Single-residue variants of a minibinder against a DUF371 domain-containing protein

A loop phenylalanine, set among arginines and lysines, is the most distinctive residue of the site considered here. It belongs to the target, a DUF371 domain-containing protein from Nitrososphaerota, and the binder is a helical miniprotein of 89 residues. All structures described below, and all gains, losses and neutral effects, are computational estimates rather than measurements.

Target sequence: MIIEEIEFNGHPEVRAEHKTTMEITMDKHLTEKGDCIIGVNAKIACNTLDDKIKEEIQKDNNKITIEIIVEDMKFKTKAMGSSKLSLKHKKDIVLRKSLFTCTRTVGINAEDAAIDVPRKMINRLRNPNVKGMFRIIIGEIE

Starting binder sequence: SEEETEEFFKQQASQGGLDPKKFVKALTSFLKRAKGKGLSEKEVVKIYKKMVRKNFGKKAPKPKQLEIIAFDAADFLFDLEEEEEEENQ

Here is the predicted structure of the unmutated complex.
């Protein structure tokens, strides 16, 4: 089992209503195009993920578990890796329900998107002082 | 890049069950209409859906699948625009 943990902050403009993706970003600002964003000020992005995590994400059909932790709340979803994921983007990390393998993507064929994150969790993420954790988990716990 | 664009549309065609040759032609029209116009995601999704329905008729993907690939197309377009801005700085 390999885990990458990425801290991020909430933001007053978080909507998290996007039907097909979810995203954390190193940027501090949200725009109209940010309906998938659940957090800002992420500490790392695709290009700075640990090398072992990158290697596993880049395996076709490798199972990826994503956990989002905010205070005492946890949300879990699953996705797949792909050898077509370059993991080169400097600011963003995106999980998507489709098979699109852009530079921002860390997982495809995801079970859930931003709209599926519990509204109670999203409501807390509208507070810029609230911290969240985005966890990328690969492999099984024995 | 031109290779990334071609790969994107091959992926879209496969995912939607669409003819690749016809889809590449539709790609050119989509990019010309949407690129560089400052369109919102909603506007880009609308343009893409209209393009696919116009070119494929009854063979167009079902509404739910069409929406998924249309969001991918918007994301792809915005990635292209971001890359061009970085190159021009």
């Amino acid at each position: 089992m390999i885990i990458e943990e990425i801290e991020f902050n909430g933001h007053p403009e978080v909507r998290a209503e996007h039907k097909t993706t979810m995203e954390i970003t190193m940027d501090k600002h949200l725009t109209e195009k940010g309906d998938c964003i659940i957090g800002v000020n992420a500490k790392i992005a695709c290009n700075t993920l640990d090398d072992k995590i990158k290697e596993e994400i880049q395996k076709d059909n490798n199972k990826i578990t994503i956990e989002i932790i905010v205070e005492d709340m946890k949300f879990k979803t699953k996705a797949m890796g792909s050898s077509k994921l370059s993991l080169k983007h400097k600011k963003d990390i995106v999980l998507r329900k489709s098979l699109f393998t852009c530079t921002r993507t860390v997982g495809i064929n995801a079970e859930d998107a931003a709209i599926d994150v519990p509204r109670k969790m999203i409501n807390r993420l509208r507070n810029p002082n609230v911290k969240g954790m985005f966890r990328i988990i690969i492999g099984e716990i024995e | 890049s031109e290779e990334e664009t071609e790969e994107f549309f091959k992926q879209q065609a496969s995912q939607g069950g669409l003819d690749p040759k016809k889809f590449v032609k539709a790609l050119t029209s989509f990019l010309k209409r949407a690129k560089g116009k400052g369109l919102s995601e909603k506007e880009v999704v609308k343009i893409y859906k209209k393009m696919v329905r116009k070119n494929f008729g009854k063979k167009a993907p079902k509404p739910k699948q069409l929406e998924i690939i249309a969001f991918d197309a918007a994301d792809f377009l915005f990635d292209l625009e971001e890359e061009e801005e970085e190159e021009n700085q």

In the starting model, helix 4 of the binder lays a mixture of acidic and hydrophobic side chains against the target's Phe100, Arg96, Arg104 and nearby residues. Helix 1 meets target Lys84, Leu99 and Phe100, and helix 3 reaches target His18. Each design makes one replacement in the baseline, meaning the best design so far, which at first is the starting sequence.

In terms of predicted binding, Asp72 to Trp in helix 4 is a large step backward from the baseline. The aspartate forms a salt bridge with target Arg96, hydrogen-bonds to Ser98 and rests against Phe100. With tryptophan, the binder cannot be placed reliably on the target. The lost charge, the added bulk or both could be responsible, and Asp72 stays.

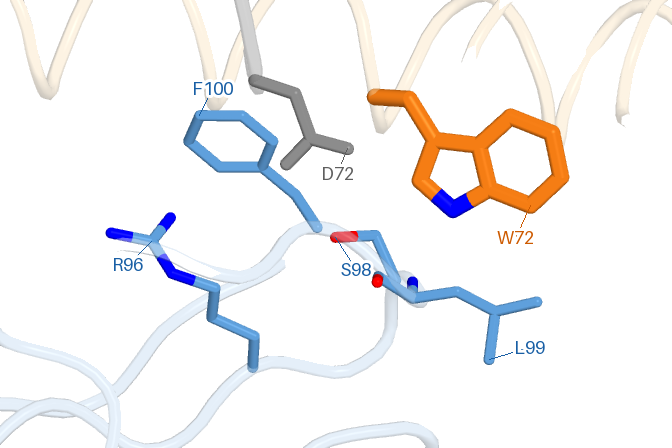
Binder Asp72 (gray) to Trp (orange), with target Arg96, Ser98, Leu99 and Phe100 in blue. Only one of the repeated predictions is pictured each time, with dashes for its possible hydrogen bonds; the text follows the consensus of the predictions, so the two can differ.

The Ser40 to Lys variant is predicted to keep about the affinity of the baseline. This serine lies in a binder loop and only grazes target Glu32. Although a lysine could in principle pair with that glutamate, it makes no lasting contact with the target, and the replacement is not kept.

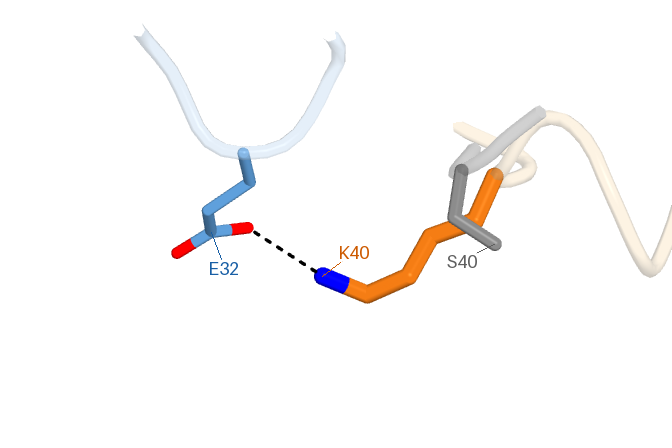
Binder Ser40 to Lys, with target Glu32.

Under Gln11 to Leu in helix 1, the interface is expected to become stronger. The glutamine merely brushes target Leu99, Phe100 and Thr101, whereas the leucine settles against Leu99 and Phe100. Binder Gln15, one turn along, also gains a hydrogen bond to the backbone of target Leu99. A nonpolar side chain probably covers this hydrophobic patch better than an amide does. Leu11 enters the baseline.

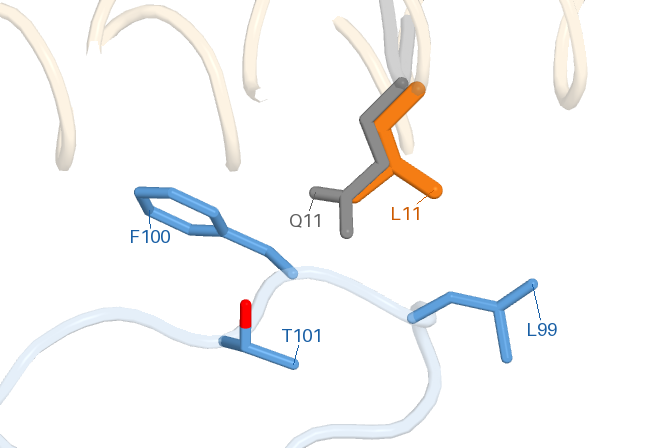
Binder Gln11 to Leu, with target Leu99, Phe100 and Thr101.

For computed binding, Asp72 to Asn is a major setback. Asparagine has nearly the shape of aspartate and can still form hydrogen bonds, but it cannot make the salt bridge with target Arg96, and no dependable complex emerges. Since a close neutral analogue fails as tryptophan does, the negative charge is the likely requirement here. The baseline keeps Asp72.

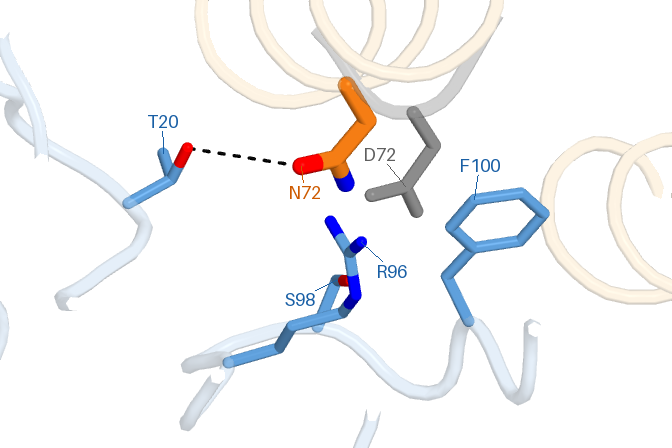
Binder Asp72 to Asn, with target Thr20, Arg96, Ser98 and Phe100.

The Asp75 to Ala variant is predicted to lose much of its affinity for the target. Binder Asp75 sits one turn beyond Asp72 and forms salt bridges with target Arg96 and Arg104. Alanine offers these arginines no partner, which plausibly explains why the model finds no convincing bound arrangement. The aspartate is retained.

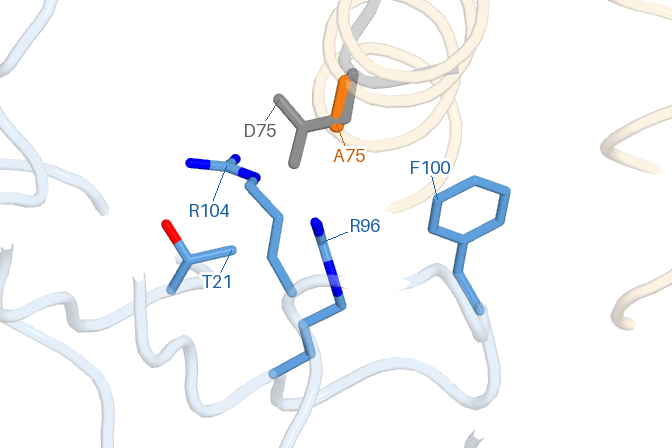
Binder Asp75 to Ala, with target Thr21, Arg96, Phe100 and Arg104.

Under Asp79 to Trp, a further turn along helix 4, the modelled interface becomes far weaker. The aspartate pairs with target Arg104, while the tryptophan variant has no trustworthy placement from which to read contacts. This design cannot separate the cost of removing the charge from that of fitting a large ring, and it is set aside.

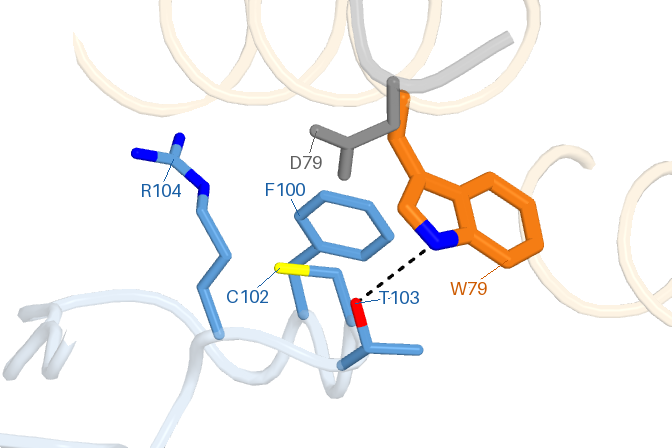
Binder Asp79 to Trp, with target Phe100, Cys102, Thr103 and Arg104.

In terms of predicted binding, Glu41 to Arg in helix 3 is a step backward. The arginine preserves the glutamate's hydrogen bond to target His18, leans on that residue, and adds a hydrogen bond to the backbone of target Lys33 and a salt bridge with Asp35. Elsewhere, binder Glu81 gains a salt bridge with target Lys33, but binder Asp75 loses its pairing with target Arg104. That central loss may outweigh the peripheral gains. Glu41 stays.

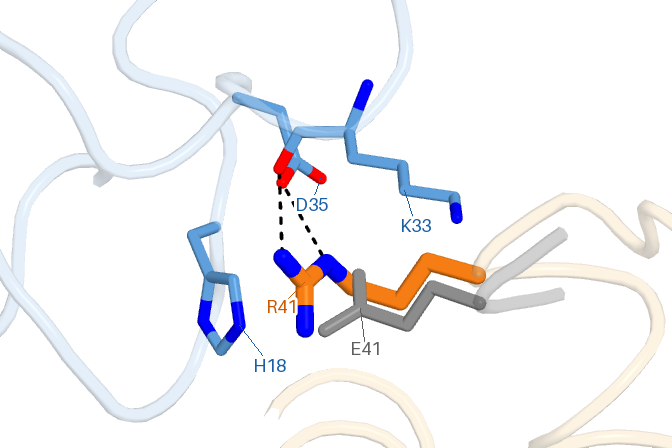
Binder Glu41 to Arg, with target His18, Lys33 and Asp35.

The Glu7 to Asp variant is expected to bind about as well as the baseline. The glutamate, in helix 1, forms a salt bridge with target Lys84, and the shorter aspartate holds no steady contact. The pair therefore seems to contribute little, as is common for salt bridges exposed to water. The baseline is unchanged.

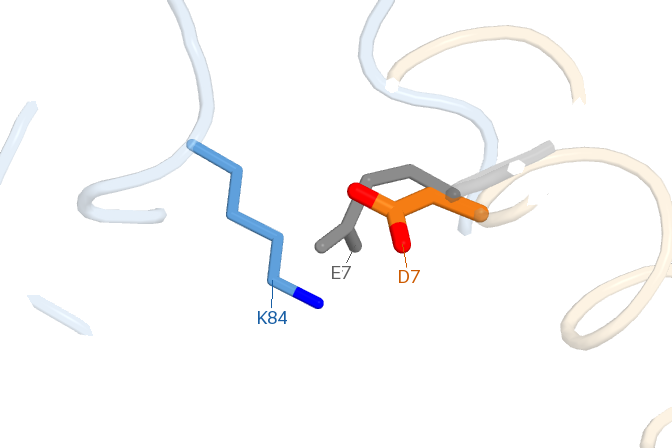
Binder Glu7 to Asp, with target Lys84.

Under Phe8 to Val in helix 1, the interface is predicted to weaken. Valine still touches target Phe100, as the phenylalanine does. However, binder Leu11 loses its packing against target Leu99 and Phe100, and binder Gln15 loses its hydrogen bond to the target backbone. The larger ring may hold helix 1 where these neighbours can engage, and Phe8 is retained.

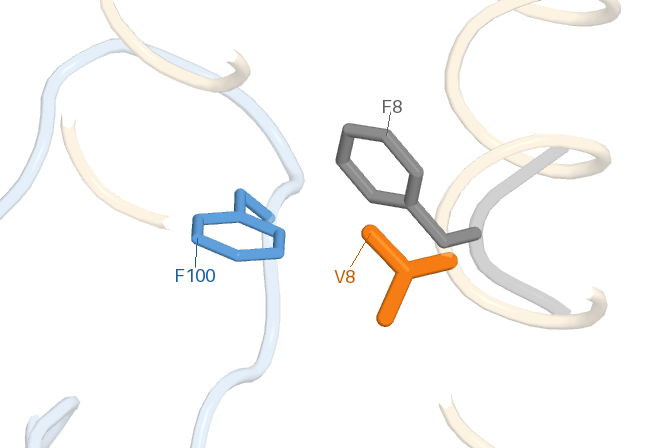
Binder Phe8 to Val, with target Phe100.

For computed binding, Ile68 to Met in helix 4 is an improvement over the baseline. There the isoleucine lies against target Thr20 and Ser98, and methionine maintains these contacts while also reaching Lys97. Its longer, unbranched side chain probably follows the target surface more closely. Met68 is carried forward with Leu11.

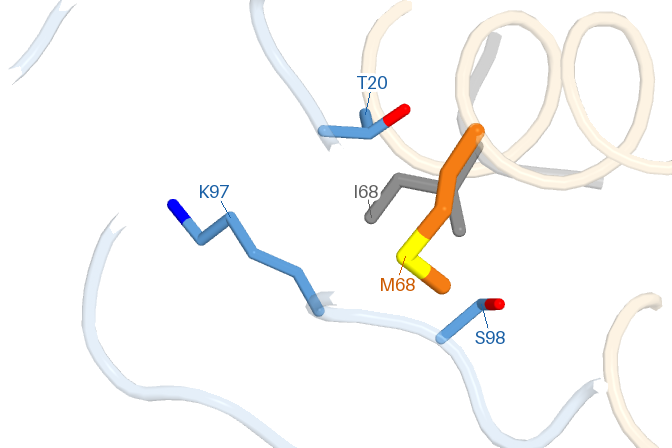
Binder Ile68 to Met, with target Thr20, Lys97 and Ser98.

The Asp79 to Leu variant is predicted to suffer a large loss of affinity relative to this baseline. The salt bridge with target Arg104 is removed, and the model no longer settles on a credible complex. In this sequence, leucine apparently does not make up for the lost pairing, and the replacement is not adopted.

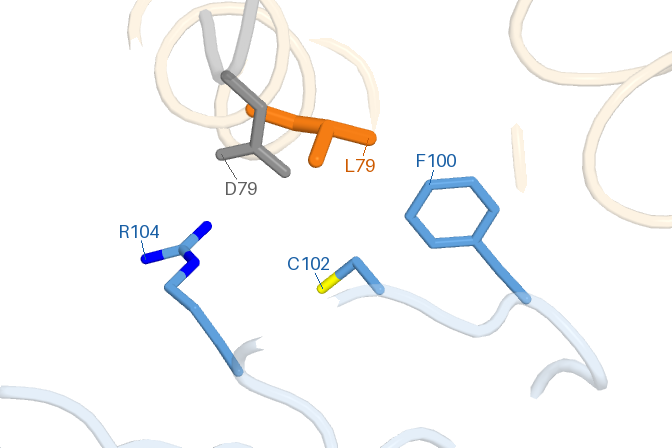
Binder Asp79 to Leu, with target Phe100, Cys102 and Arg104.

Under Glu85 to Ala, the modelled interface becomes neither stronger nor weaker. The position lies toward the end of helix 4, where neither side chain makes a persistent contact with the target. This particular negative charge appears dispensable, but removing it brings no gain, so the baseline stands.

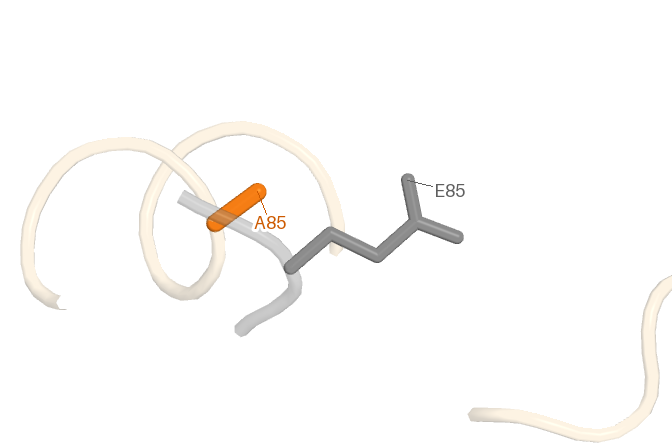
Binder Glu85 to Ala, with no target residue near enough to be drawn.

In terms of predicted binding, Phe78 to Glu in helix 4 falls short of the baseline. The phenylalanine rests on target Lys33, whereas the glutamate forms a salt bridge with target Arg104, and binder Asp75 picks up contact with target Phe100. That arginine already has acidic partners in the baseline, so another may be worth less than the packing given up. Phe78 stays.

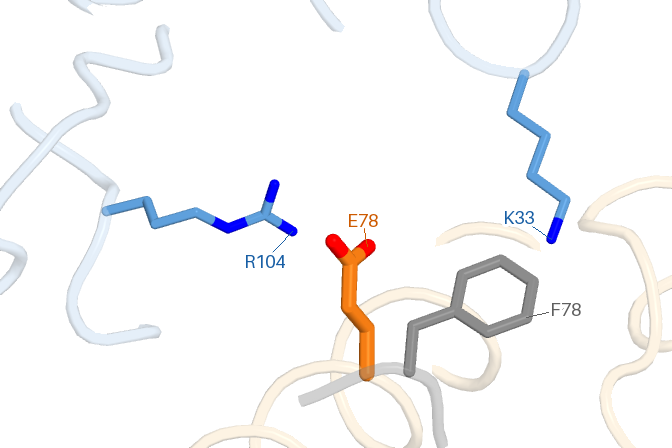
Binder Phe78 to Glu, with target Lys33 and Arg104.

The Phe23 to Met variant is predicted to gain affinity for the target. Neither residue at this helix 2 position stays in touch with the target, so the contacts do not explain the result. An effect on how the binder's own helices fit together is one possibility. Met23 joins Leu11 and Met68 in the baseline.

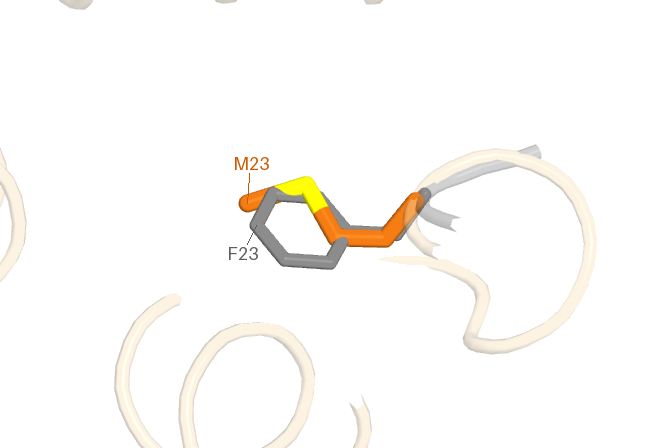
Binder Phe23 to Met, with no target residue near enough to be drawn.

Under Phe78 to Arg, the interface is expected to remain about as strong. In place of the ring's contact with target Lys33, the arginine forms salt bridges with target Glu23 and Asp92 and lies against the like-charged Arg104. Target Arg104 in turn exchanges binder Asp75 for binder Glu82 as a partner. Gains and penalties seem to cancel, and the baseline keeps its phenylalanine.

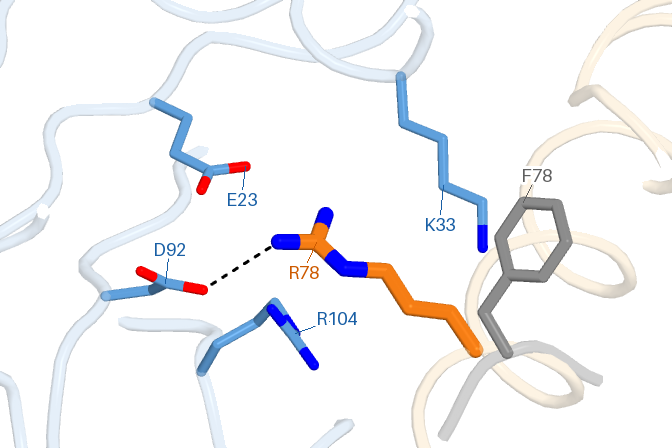
Binder Phe78 to Arg, with target Glu23, Lys33, Asp92 and Arg104.

For computed binding, Asp79 to Leu, now made in the baseline that carries Met23, is an improvement. The leucine trades the salt bridge with target Arg104 for packing against Cys102 and Arg104, and binder Glu82 gains a hydrogen bond to target His89. The earlier, much poorer Leu79 design differs from this one only in having Phe23, so the predicted effect depends on a binder residue outside the interface. Met23 may steady the bound arrangement enough for nonpolar packing to replace the charge pair, although the contacts do not show how. Leu79 is carried forward.

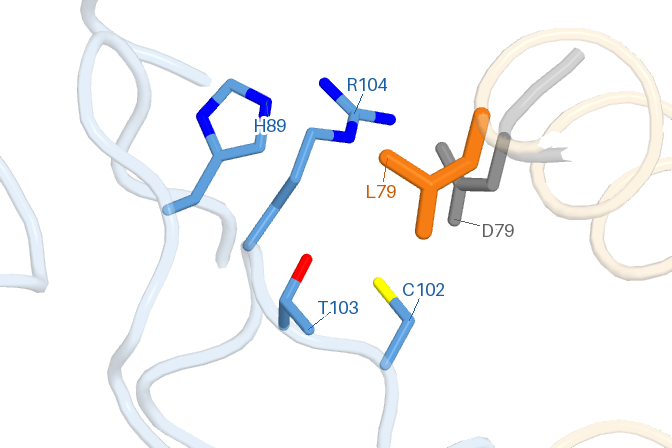
Binder Asp79 to Leu, with target His89, Cys102, Thr103 and Arg104.

The Leu11 to Val variant is predicted to keep roughly the affinity of the baseline. Leucine touches target Leu99 and Phe100, while the shorter valine reaches only Leu99. Taken with the earlier gain over glutamine, this suggests that nonpolar contact with target Leu99 matters more than the exact size of the side chain. Leu11 remains.

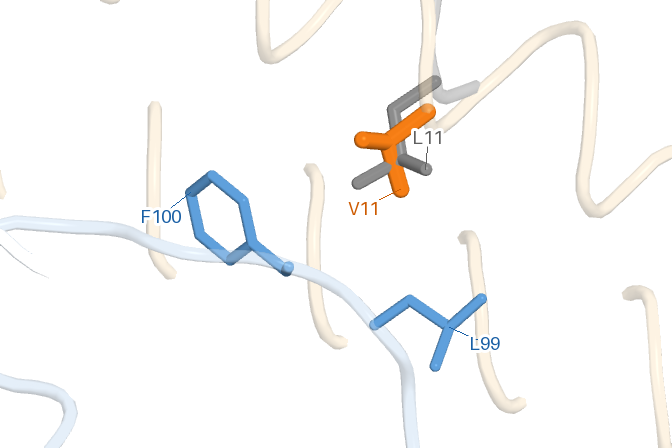
Binder Leu11 to Val, with target Leu99 and Phe100.

The best design overall combines Gln11 to Leu, Phe23 to Met, Ile68 to Met and Asp79 to Leu. It is predicted to bind far better than the starting sequence, and its interface is modelled with confidence.

Final binder sequence: SEEETEEFFKLQASQGGLDPKKMVKALTSFLKRAKGKGLSEKEVVKIYKKMVRKNFGKKAPKPKQLEMIAFDAADFLFLLEEEEEEENQ

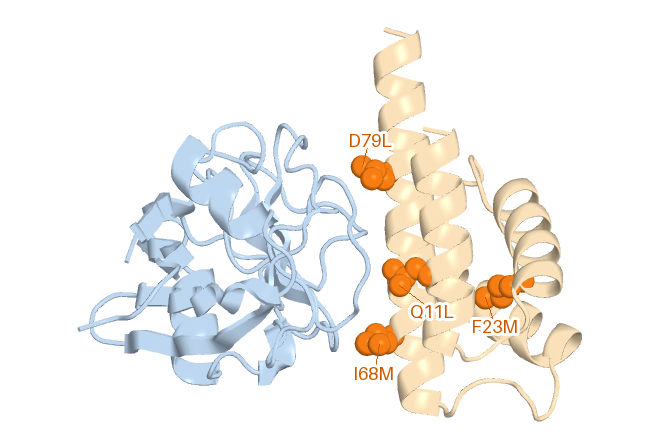
The whole final complex, with the target in pale blue, the binder in pale orange and the side chains that differ from the start as orange spheres.

Against this target, the predictions favor an acidic centre surrounded by hydrophobic packing. The centre is binder Asp72, which engages target Arg96 and Ser98, together with binder Asp75, which links target Arg96 and Arg104. Around it, they favor phenylalanine over valine at binder position 8 and leucine or valine at position 11, covering target Leu99 and Phe100, and a flexible methionine at position 68, against target Thr20, Lys97 and Ser98. Binder Phe71 and Phe76 also line the interface, although no design tests them. At binder position 79, leucine is preferred when Met23 is present, whereas with Phe23 aspartate does far better than leucine or tryptophan.

The predictions argue most firmly against removing the charge at binder positions 72 and 75, even with a side chain as similar as asparagine at 72. They also disfavor arginine at binder position 41 and glutamate at 78, despite the new salt bridges these form, while phenylalanine and arginine serve about equally at 78. The replacements tried at binder positions 7, 40 and 85 make little difference. The favored course is to preserve the central aspartates, improve the nonpolar fit around them, and judge each replacement in the sequence that will carry it.